# Designing a nanobody against a bacterial DUF6970 domain-containing protein

The target was a bacterial DUF6970 domain-containing protein: MYRLGILVFFLLLAGCSSGTQSENPKWVDRMIHQFESEPVGNPPQSIWRYEYQGQIVYYVPPQCCDQFSSLYDAGGDVICAPDGGLTGSGDGRCKDFISQRTAETLIWEDPGTR

The starting binder was this nanobody, numbered sequentially along the chain: QVQLQESGGGLVQPGGSLRLSCAASGSISNAYGMGWYRQAPGKQREPVAISVGDTHTEYAEPVKGRFTISRDNAQNKVYLQMNSLKPEDTAVYYCWLQLRGNPISSWGQGTQVTVSS

Predicted structure:
Amino acid sequence: MYRLGILVFFLLLAGCSSGTQSENPKWVDRMIHQFESEPVGNPPQSIWRYEYQGQIVYYVPPQCCDQFSSLYDAGGDVICAPDGGLTGSGDGRCKDFISQRTAETLIWEDPGTR
Amino acid sequence: QVQLQESGGGLVQPGGSLRLSCAASGSISNAYGMGWYRQAPGKQREPVAISVGDTHTEYAEPVKGRFTISRDNAQNKVYLQMNSLKPEDTAVYYCWLQLRGNPISSWGQGTQVTVSS
Repeated sequence: MYRLGILVFFLLLAGCSSGTQSENPKWVDRMIHQFESEPVGNPPQSIWRYEYQGQIVYYVPPQCCDQFSSLYDAGGDVICAPDGGLTGSGDGRCKDFISQRTAETLIWEDPGTR
Repeated sequence: QVQLQESGGGLVQPGGSLRLSCAASGSISNAYGMGWYRQAPGKQREPVAISVGDTHTEYAEPVKGRFTISRDNAQNKVYLQMNSLKPEDTAVYYCWLQLRGNPISSWGQGTQVTVSS
């Protein structure tokens, strides 16, 4: 019977439309490309995803020598600096981020080989 | 992407003053963070004066009380007033800016400050 091909097409189309999309927002991919075009950081740059206060957020750890970290919402807007700075305590606007963040996921880490 | 250009560096005697200026190619009225970093030969780039979120400003301990960060939103400029300069302040000074809604911060090309007699 000729109906097997129709079900396979619908499953493949649904899978393709769901499964081909990048998990990263486009602004995250742009940030990765920017970091790759710069000298390797100290420590090498990384981008992490968390859940925080019911939202998906992205975290970039501080670079050496008292630079601030950055915490972004899913749209790429900066929320706060959770840590870093001269005191290590960030900008004071999200003091509970380190203790309350969940669902830690490494998105990208600079391999440091350039 | 906002372009940054520093100016106002140069050679100055110990005890002198300089005012560094950083011109942005676009509006800075929505800046999340702005600052000045410096790098001396053979050393890592280090923060000097950083302002984030309009209400949080930090100065490195060696410059506290001598340096002041400020901005002029109408002219899209960030400033560093440097008073009582010391030989230890000799470095390339870099402007730093991060706008709200732009996940990638901007750096200037740097301006040399040399403090020597």

All structures and changes in binding described here were computed, not measured.

## The binder loops around target Met31 and Tyr72

The first trial, I104L, came out level in the prediction. Isoleucine at this position in the binder's CDR3 loop rested against target Met31 and Gln34, and leucine, similar in size and equally nonpolar, did the same. Binder Gln98 lost its hydrogen bond to target Tyr72. The starting design remained the template, the best design so far and the one on which the next swap was made.

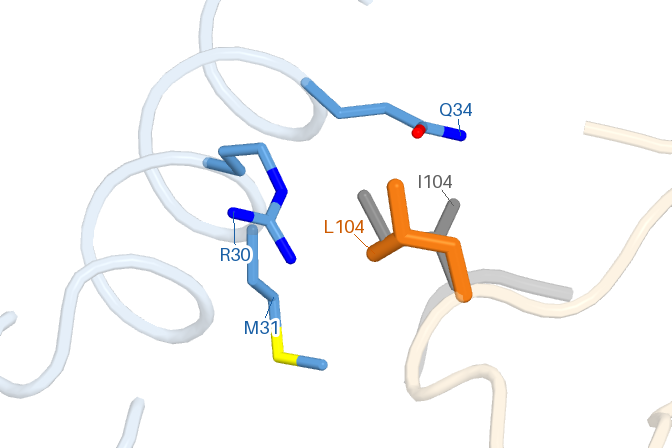
I104L beside target Arg30, Met31 and Gln34, with the old side chain gray, the new one orange and target residues blue. Only one of the repeated predictions is pictured each time, with dashes for its possible hydrogen bonds; the description keeps to bonds found in a majority of the models.

Q98Y, in trial 2, was computed to be unfavorable. Gln98 of CDR3 had hydrogen-bonded to target Tyr72 and leaned on target Val78. The tyrosine variant could not be placed reliably, so crowding by the larger, stiffer ring was only a possible explanation.

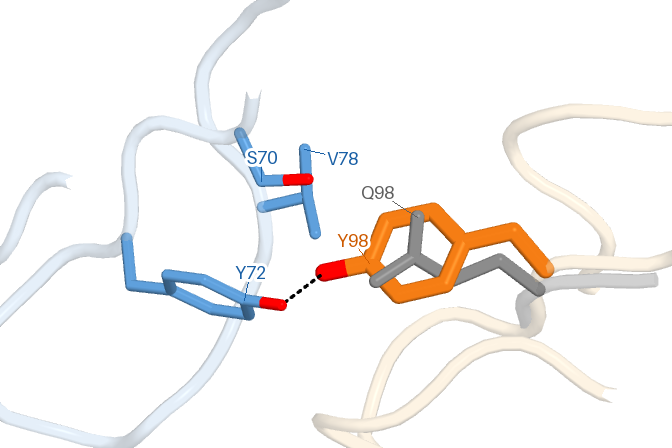
Q98Y with target Ser70, Tyr72 and Val78.

In trial 3, P103V came out behind in the prediction. Binder Pro103 had lain against target Trp27 and Tyr72, with its backbone hydrogen-bonded to the latter. No dependable pose emerged with valine, which is also nonpolar but branches close to the backbone and may have favored a different loop shape.

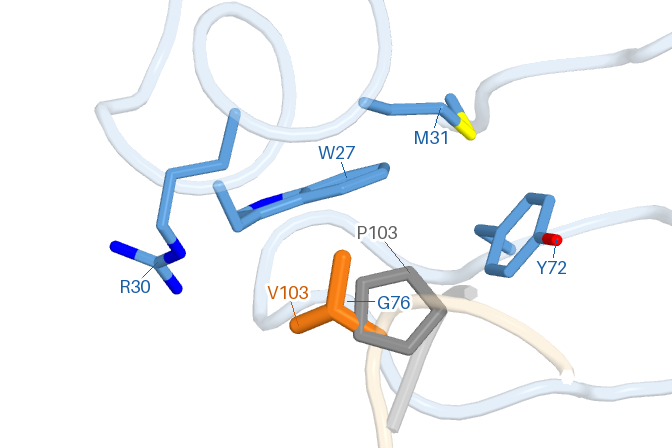
P103V among target Trp27, Arg30, Met31, Tyr72 and Gly76.

Trial 4, Y59F, was computed to be neutral. Either ring at this CDR2 position only grazed target Leu86, so the tyrosine hydroxyl seemed to contribute little. The swap was not kept.

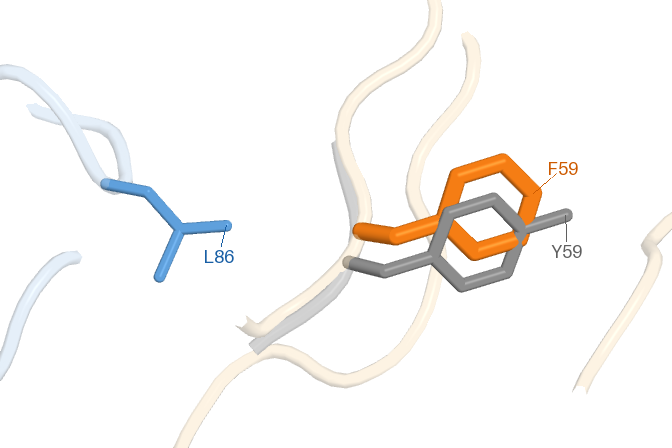
Y59F near target Leu86.

M34V/N102S/I104L, the fifth trial, made no appreciable difference to the prediction and left the template unchanged. Position 34 in CDR1 had no lasting contact with the target before or after. Binder Ser102 brushed target Tyr72, Gly76 and Val78, where asparagine had held no steady contact, and binder Leu104 again met target Met31 and Gln34.

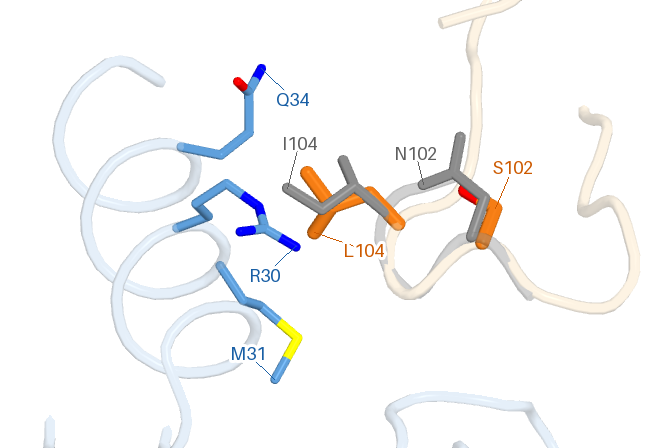
I104L and N102S with target Arg30, Met31 and Gln34.

Trial 6 combined Y32K/G101V/P103L and came out far behind in the prediction. Tyr32 in CDR1 had covered target Val78 and Cys80 while hydrogen-bonding to target Asp91 and the backbone of Ala81. Binder Gly101 had skimmed target Asp77, and Pro103 had sat against the target's Trp27 and Tyr72 rings. Removing an aromatic anchor along with a loop's glycine and proline could have disturbed both packing and shape, but the variant had no trustworthy pose and no single swap could be blamed.

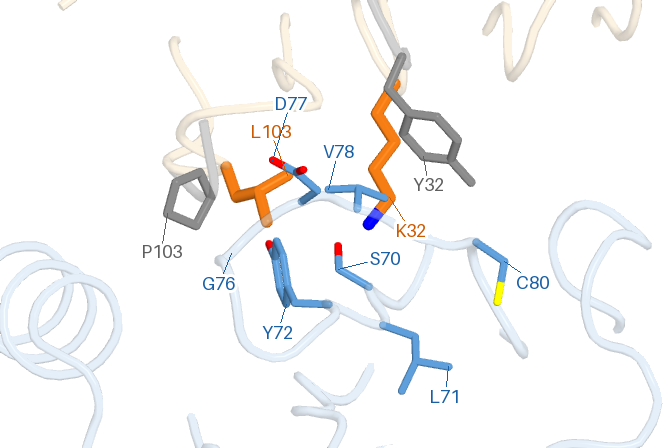
Y32K and P103L laid onto the earlier pose, with target residues including Ser70, Tyr72, Val78 and Cys80.

With Y32I/H56F/P103Y, trial 7 came out about even in the prediction and was not carried forward. In a shifted pose, binder Ile32 kept only target Val78, having no hydroxyl to make tyrosine's hydrogen bonds. Binder Phe56 added target Phe68 to the Asp91 contact that histidine had made. Binder Tyr103 spread across target Trp27, Met31, Gln34 and Tyr72, and its backbone now bonded to Gln34. Broader aromatic packing may have offset the losses.

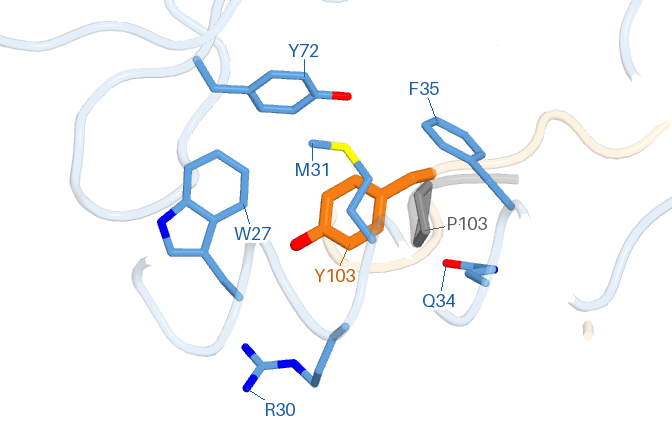
P103Y with target Trp27, Met31, Gln34, Phe35 and Tyr72, the old binder laid onto the new pose.

In trial 8, M34V/T57I/N102S was computed to be favorable and became the template. Binder positions 34 and 57 stayed clear of the target, and Ser102 only grazed target Tyr72. The pose moved, however, bringing binder Tyr32, Pro47 and Val52 against target Ala81, Leu86 and Phe68, respectively, while binder His56, Glu58 and Gln98 gave up contacts. The swapped residues' own contacts did not explain the gain, and none could be credited alone.

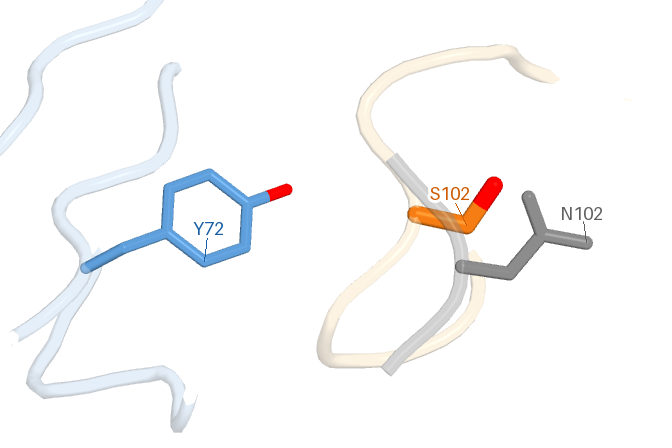
N102S near target Tyr72, the old binder laid onto the new pose.

## CDR3 between target Phe35 and Gln67

Trial 9 repeated I104L on the new template, where it was computed to be strongly unfavorable. Both side chains lay against target Gln34, Phe35 and Glu38, and binder Val52 and His56 even gained contact with target Asp91, so the contacts left the drop unexplained. A swap's effect in one background had proved a poor guide to its effect in another.

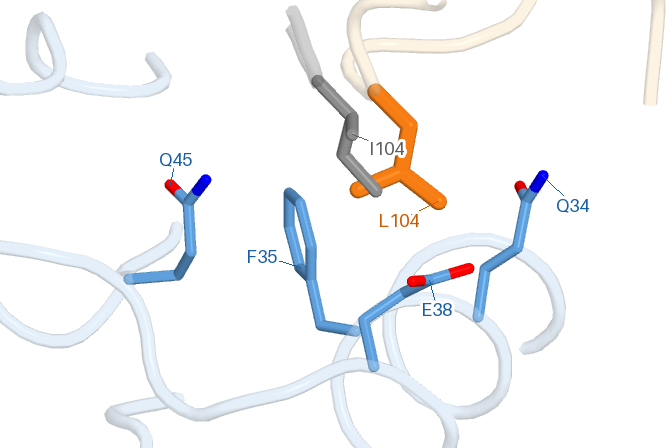
I104L with target Gln34, Phe35, Glu38 and Gln45.

S105G, in trial 10, came out far ahead in the prediction and was adopted into the template. The side chain of Ser105 in CDR3 had hydrogen-bonded to target Gln67, whereas glycine bonded to it through the backbone. Binder Tyr32 gained packing with target Phe68 and a hydrogen bond to Ser70, and binder Glu58 bonded to target Thr87. Meanwhile binder Ile104 left target Gln34, Phe35 and Glu38. Glycine has no side chain and can take unusual backbone angles, which probably let the loop settle closer to the target strand and loop around Phe68.

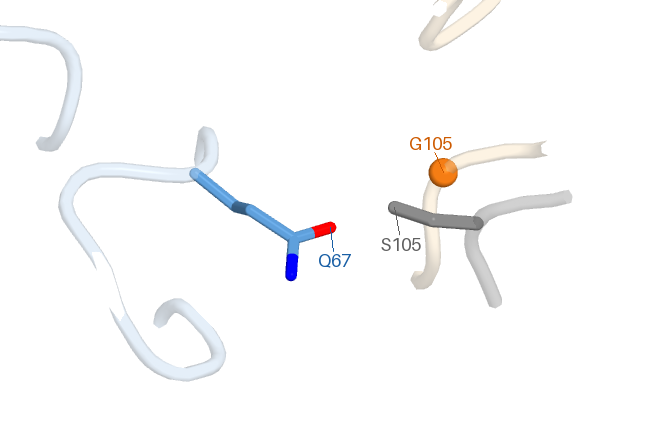
S105G beside target Gln67.

Trial 11, G105N, fell far behind in the prediction. The backbone bond to target Gln67 disappeared, and asparagine merely brushed target Gln34. As the pose shifted, binder Tyr32 lost its packing with target Phe68 and its bonds to Ser70 and the Cys80 backbone, returning to its original hydrogen-bond partners, Ala81 and Asp91. Like serine, asparagine seemed to obstruct the fit that glycine allowed.

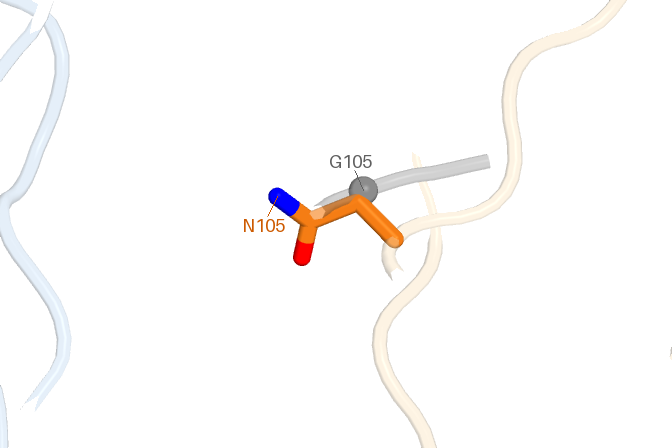
G105N, the old binder laid onto the new pose, with no target residue near enough to draw.

## The binder loops around target Phe68, Ser70 and Asp91

The swap in trial 12, S102Y, was computed to be highly unfavorable. In the template, the backbone of binder Ser102 hydrogen-bonded to target Ser70. Tyrosine found no lasting contact, the pose changed, and binder Tyr32 again reverted to its earlier partners. A backbone bond requires close approach, which the bulky ring may have prevented.

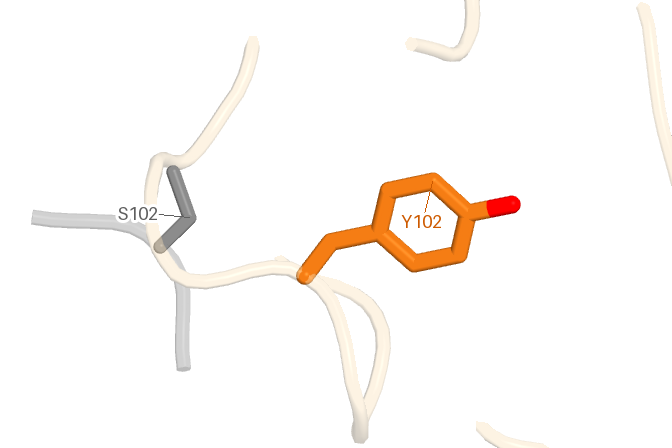
S102Y, the old binder laid onto the new pose, with no target residue in drawing range.

R100Q put trial 13 far behind in the prediction. Arg100 of CDR3 had lain along target Val78 and Arg93 and formed a salt bridge with target Asp91. Shorter, neutral glutamine removed the like-charge pairing with Arg93 but could form no salt bridge, and the variant could not be positioned with confidence. Arginine's reach and charge apparently outweighed any repulsion.

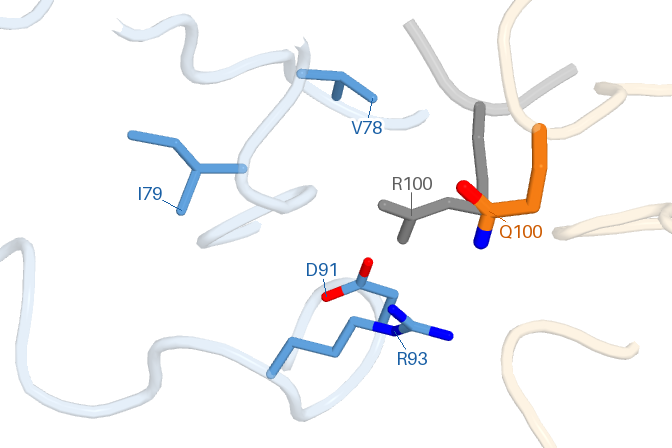
R100Q laid onto the earlier pose, with target Val78, Ile79, Asp91 and Arg93.

Trial 14, T55D/I104L/G105S, was computed to be very unfavorable. Binder position 55 stayed off the target, Leu104 met target Gln34 where isoleucine had skimmed Gln63 and Gln67, and Ser105 lost glycine's bond to target Gln67. The pose shifted, taking binder Tyr32 off target Phe68 and Ser70. This agreed with a preference for glycine at 105, although the other swaps could have contributed.

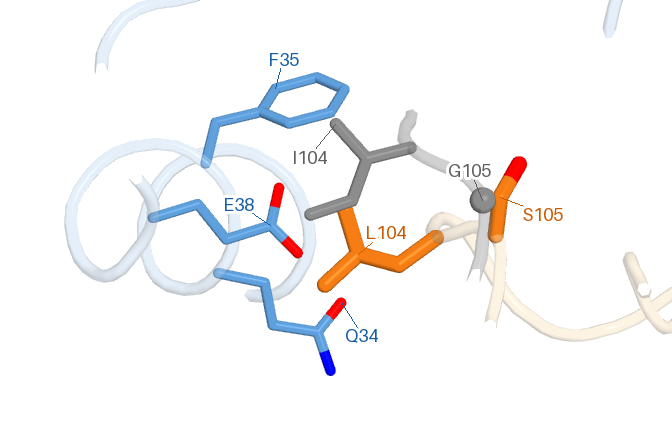
I104L and G105S with target Gln34, Phe35 and Glu38, the old binder laid onto the new pose.

In trial 15, G33S/Q98L/S102G came out far behind in the prediction. Binder Gln98 had rested on target Phe68 and hydrogen-bonded to its backbone. Leucine, lacking a polar group, lay against target Val78 in an altered pose. Binder Gly102 lost the bond to target Ser70, and Ser33 lost glycine's faint touch on target Phe68. The missing hydrogen bonds were a plausible cause, but the swaps were not tested separately.

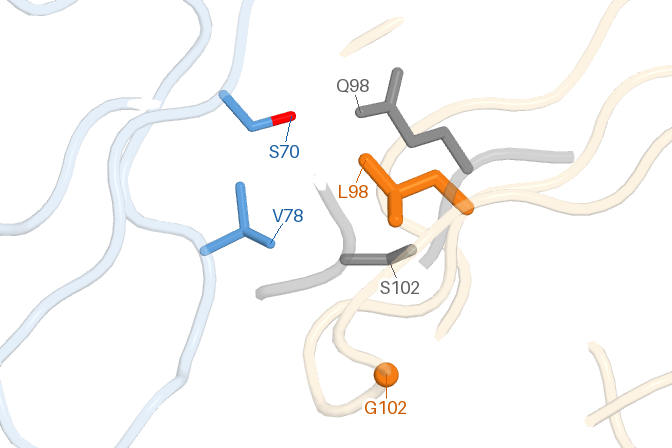
Q98L and S102G with target Ser70 and Val78, the old binder laid onto the new pose.

E58F/Q98M/P103F, trial 16, was computed to be strongly unfavorable. Glu58 in CDR2 had hydrogen-bonded to target Thr87 and the Leu86 backbone, while phenylalanine instead lay against target Phe68 and Asp91. Binder Met98 held no steady contact. Binder Phe103 extended from target Phe35, proline's partner, across Trp27, Arg30, Met31, Gln34 and Tyr72 as the pose moved. Wider packing apparently could not replace the lost polar bonds.

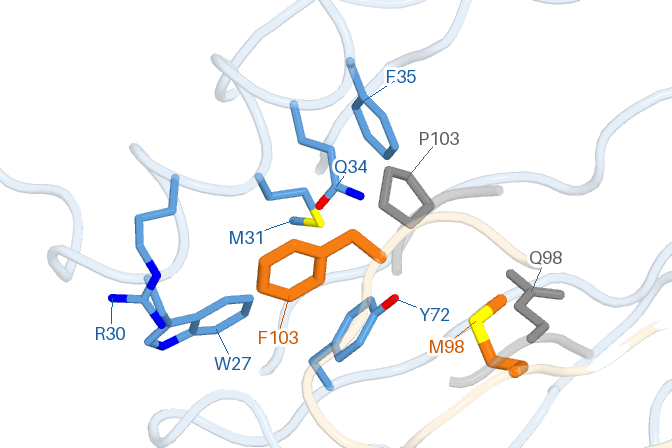
P103F and Q98M with target Trp27, Met31, Gln34, Phe35 and Tyr72, the old binder laid onto the new pose.

Trial 17 made the swap Y32W and finished far behind in the prediction. Tryptophan still covered target Phe68, Ser70, Cys80 and Ala81, adding Ser69 and Val78 but leaving Asp91. It did not reproduce tyrosine's hydrogen bonds to target Ser70 and the Cys80 backbone. Binder Pro47 and Arg100 also lost packing with target Asp66 and Arg93, respectively. In this pose, a well-placed hydroxyl seemed to matter more than a larger ring.

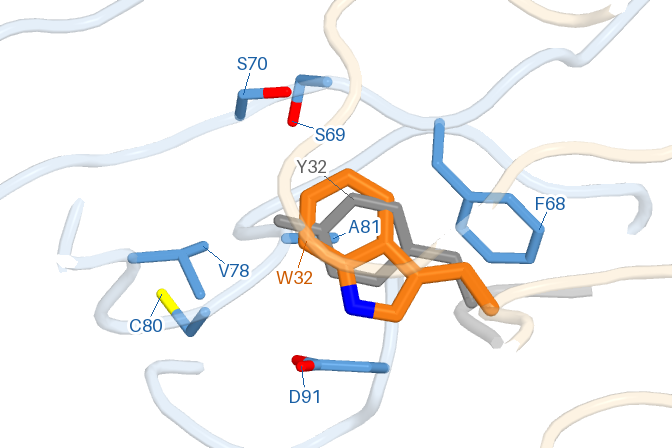
Y32W among target Phe68, Ser69, Ser70, Val78, Cys80, Ala81 and Asp91.

For trial 18, V52Y/R100Y/G101K was computed to be highly unfavorable. Binder Tyr52 kept target Phe68 and reached Asp91. Binder Tyr100 gave up arginine's salt bridge and made a backbone-to-backbone bond with target Val78, while Lys101 traded glycine's backbone bond to target Tyr72 for a salt bridge with target Asp77. The new pairings apparently did not compensate for a shifted pose in which binder Tyr32 left target Phe68 and Ser70.

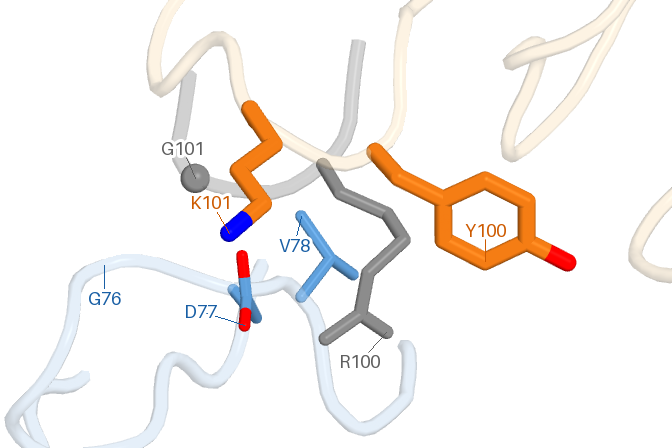
R100Y and G101K with target Gly76, Asp77 and Val78, the old binder laid onto the new pose.

In trial 19, H56R came out ahead in the prediction and was kept. His56 in CDR2 had no lasting contact in the template, whereas arginine hydrogen-bonded to the backbone of target Gly90. Its long side chain, tipped with hydrogen-bond donors, probably spanned a gap that histidine could not. The gain came even though binder Tyr32 lost its bond to the target Cys80 backbone.

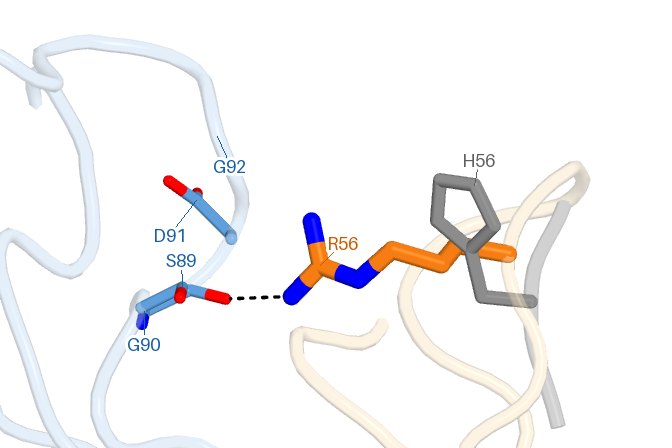
H56R beside target Ser89, Gly90, Asp91 and Gly92.

## The interface as a whole

The best design, M34V/H56R/T57I/N102S/S105G, came out far ahead of the start in the prediction and had a confidently modelled interface: QVQLQESGGGLVQPGGSLRLSCAASGSISNAYGVGWYRQAPGKQREPVAISVGDTRIEYAEPVKGRFTISRDNAQNKVYLQMNSLKPEDTAVYYCWLQLRGSPIGSWGQGTQVTVSS

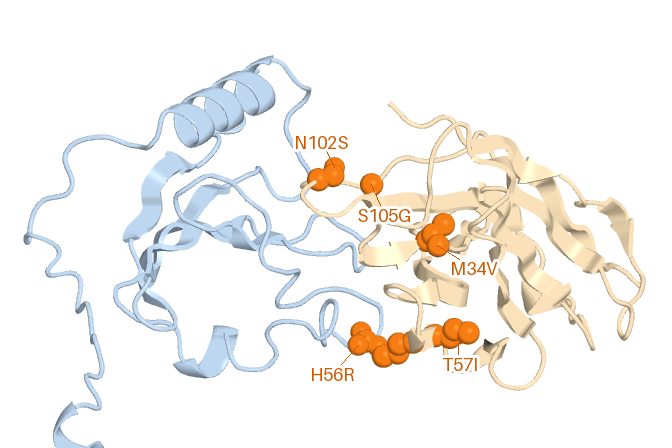
The final complex, with the target pale blue, the binder pale orange and side chains that differ from the start as orange spheres.

The predictions favored a CDR3 whose backbone lay close to the target. Binder Gly101, Ser102 and Gly105 made backbone hydrogen bonds to target Tyr72, Ser70 and Gln67, respectively, and small residues appeared to suit these positions, most clearly glycine at 105. Binder Gln98 supplied an amide for the target Phe68 backbone, and binder Trp96 covered target Gln67 and Phe68. Position 100 favored a long arginine, which in the final model lay along target Val78 and Arg93 and bonded to the Ile79 backbone, without the earlier salt bridge.

Outside CDR3, the predictions favored tyrosine at 32, packed between target Phe68, Val78 and Cys80 and bonded to Ser70. In CDR2, Val52 met target Phe68, while the long polar side chains of Arg56 and Glu58 reached the target loop from Leu86 to Gly90. Framework residues Tyr37, Gln44 and Pro47, never varied, lay against target Cys65 and Asp66.

On the later templates, the predictions disfavored enlarging binder positions 102 or 105, placing leucine at 104, and giving up the polar groups of Tyr32 or Arg100. Combined swaps that made Glu58 or Gln98 nonpolar also fared poorly. Added aromatic bulk never came out ahead, and the modelled preference was for close backbone approach with well-placed hydrogen bonds.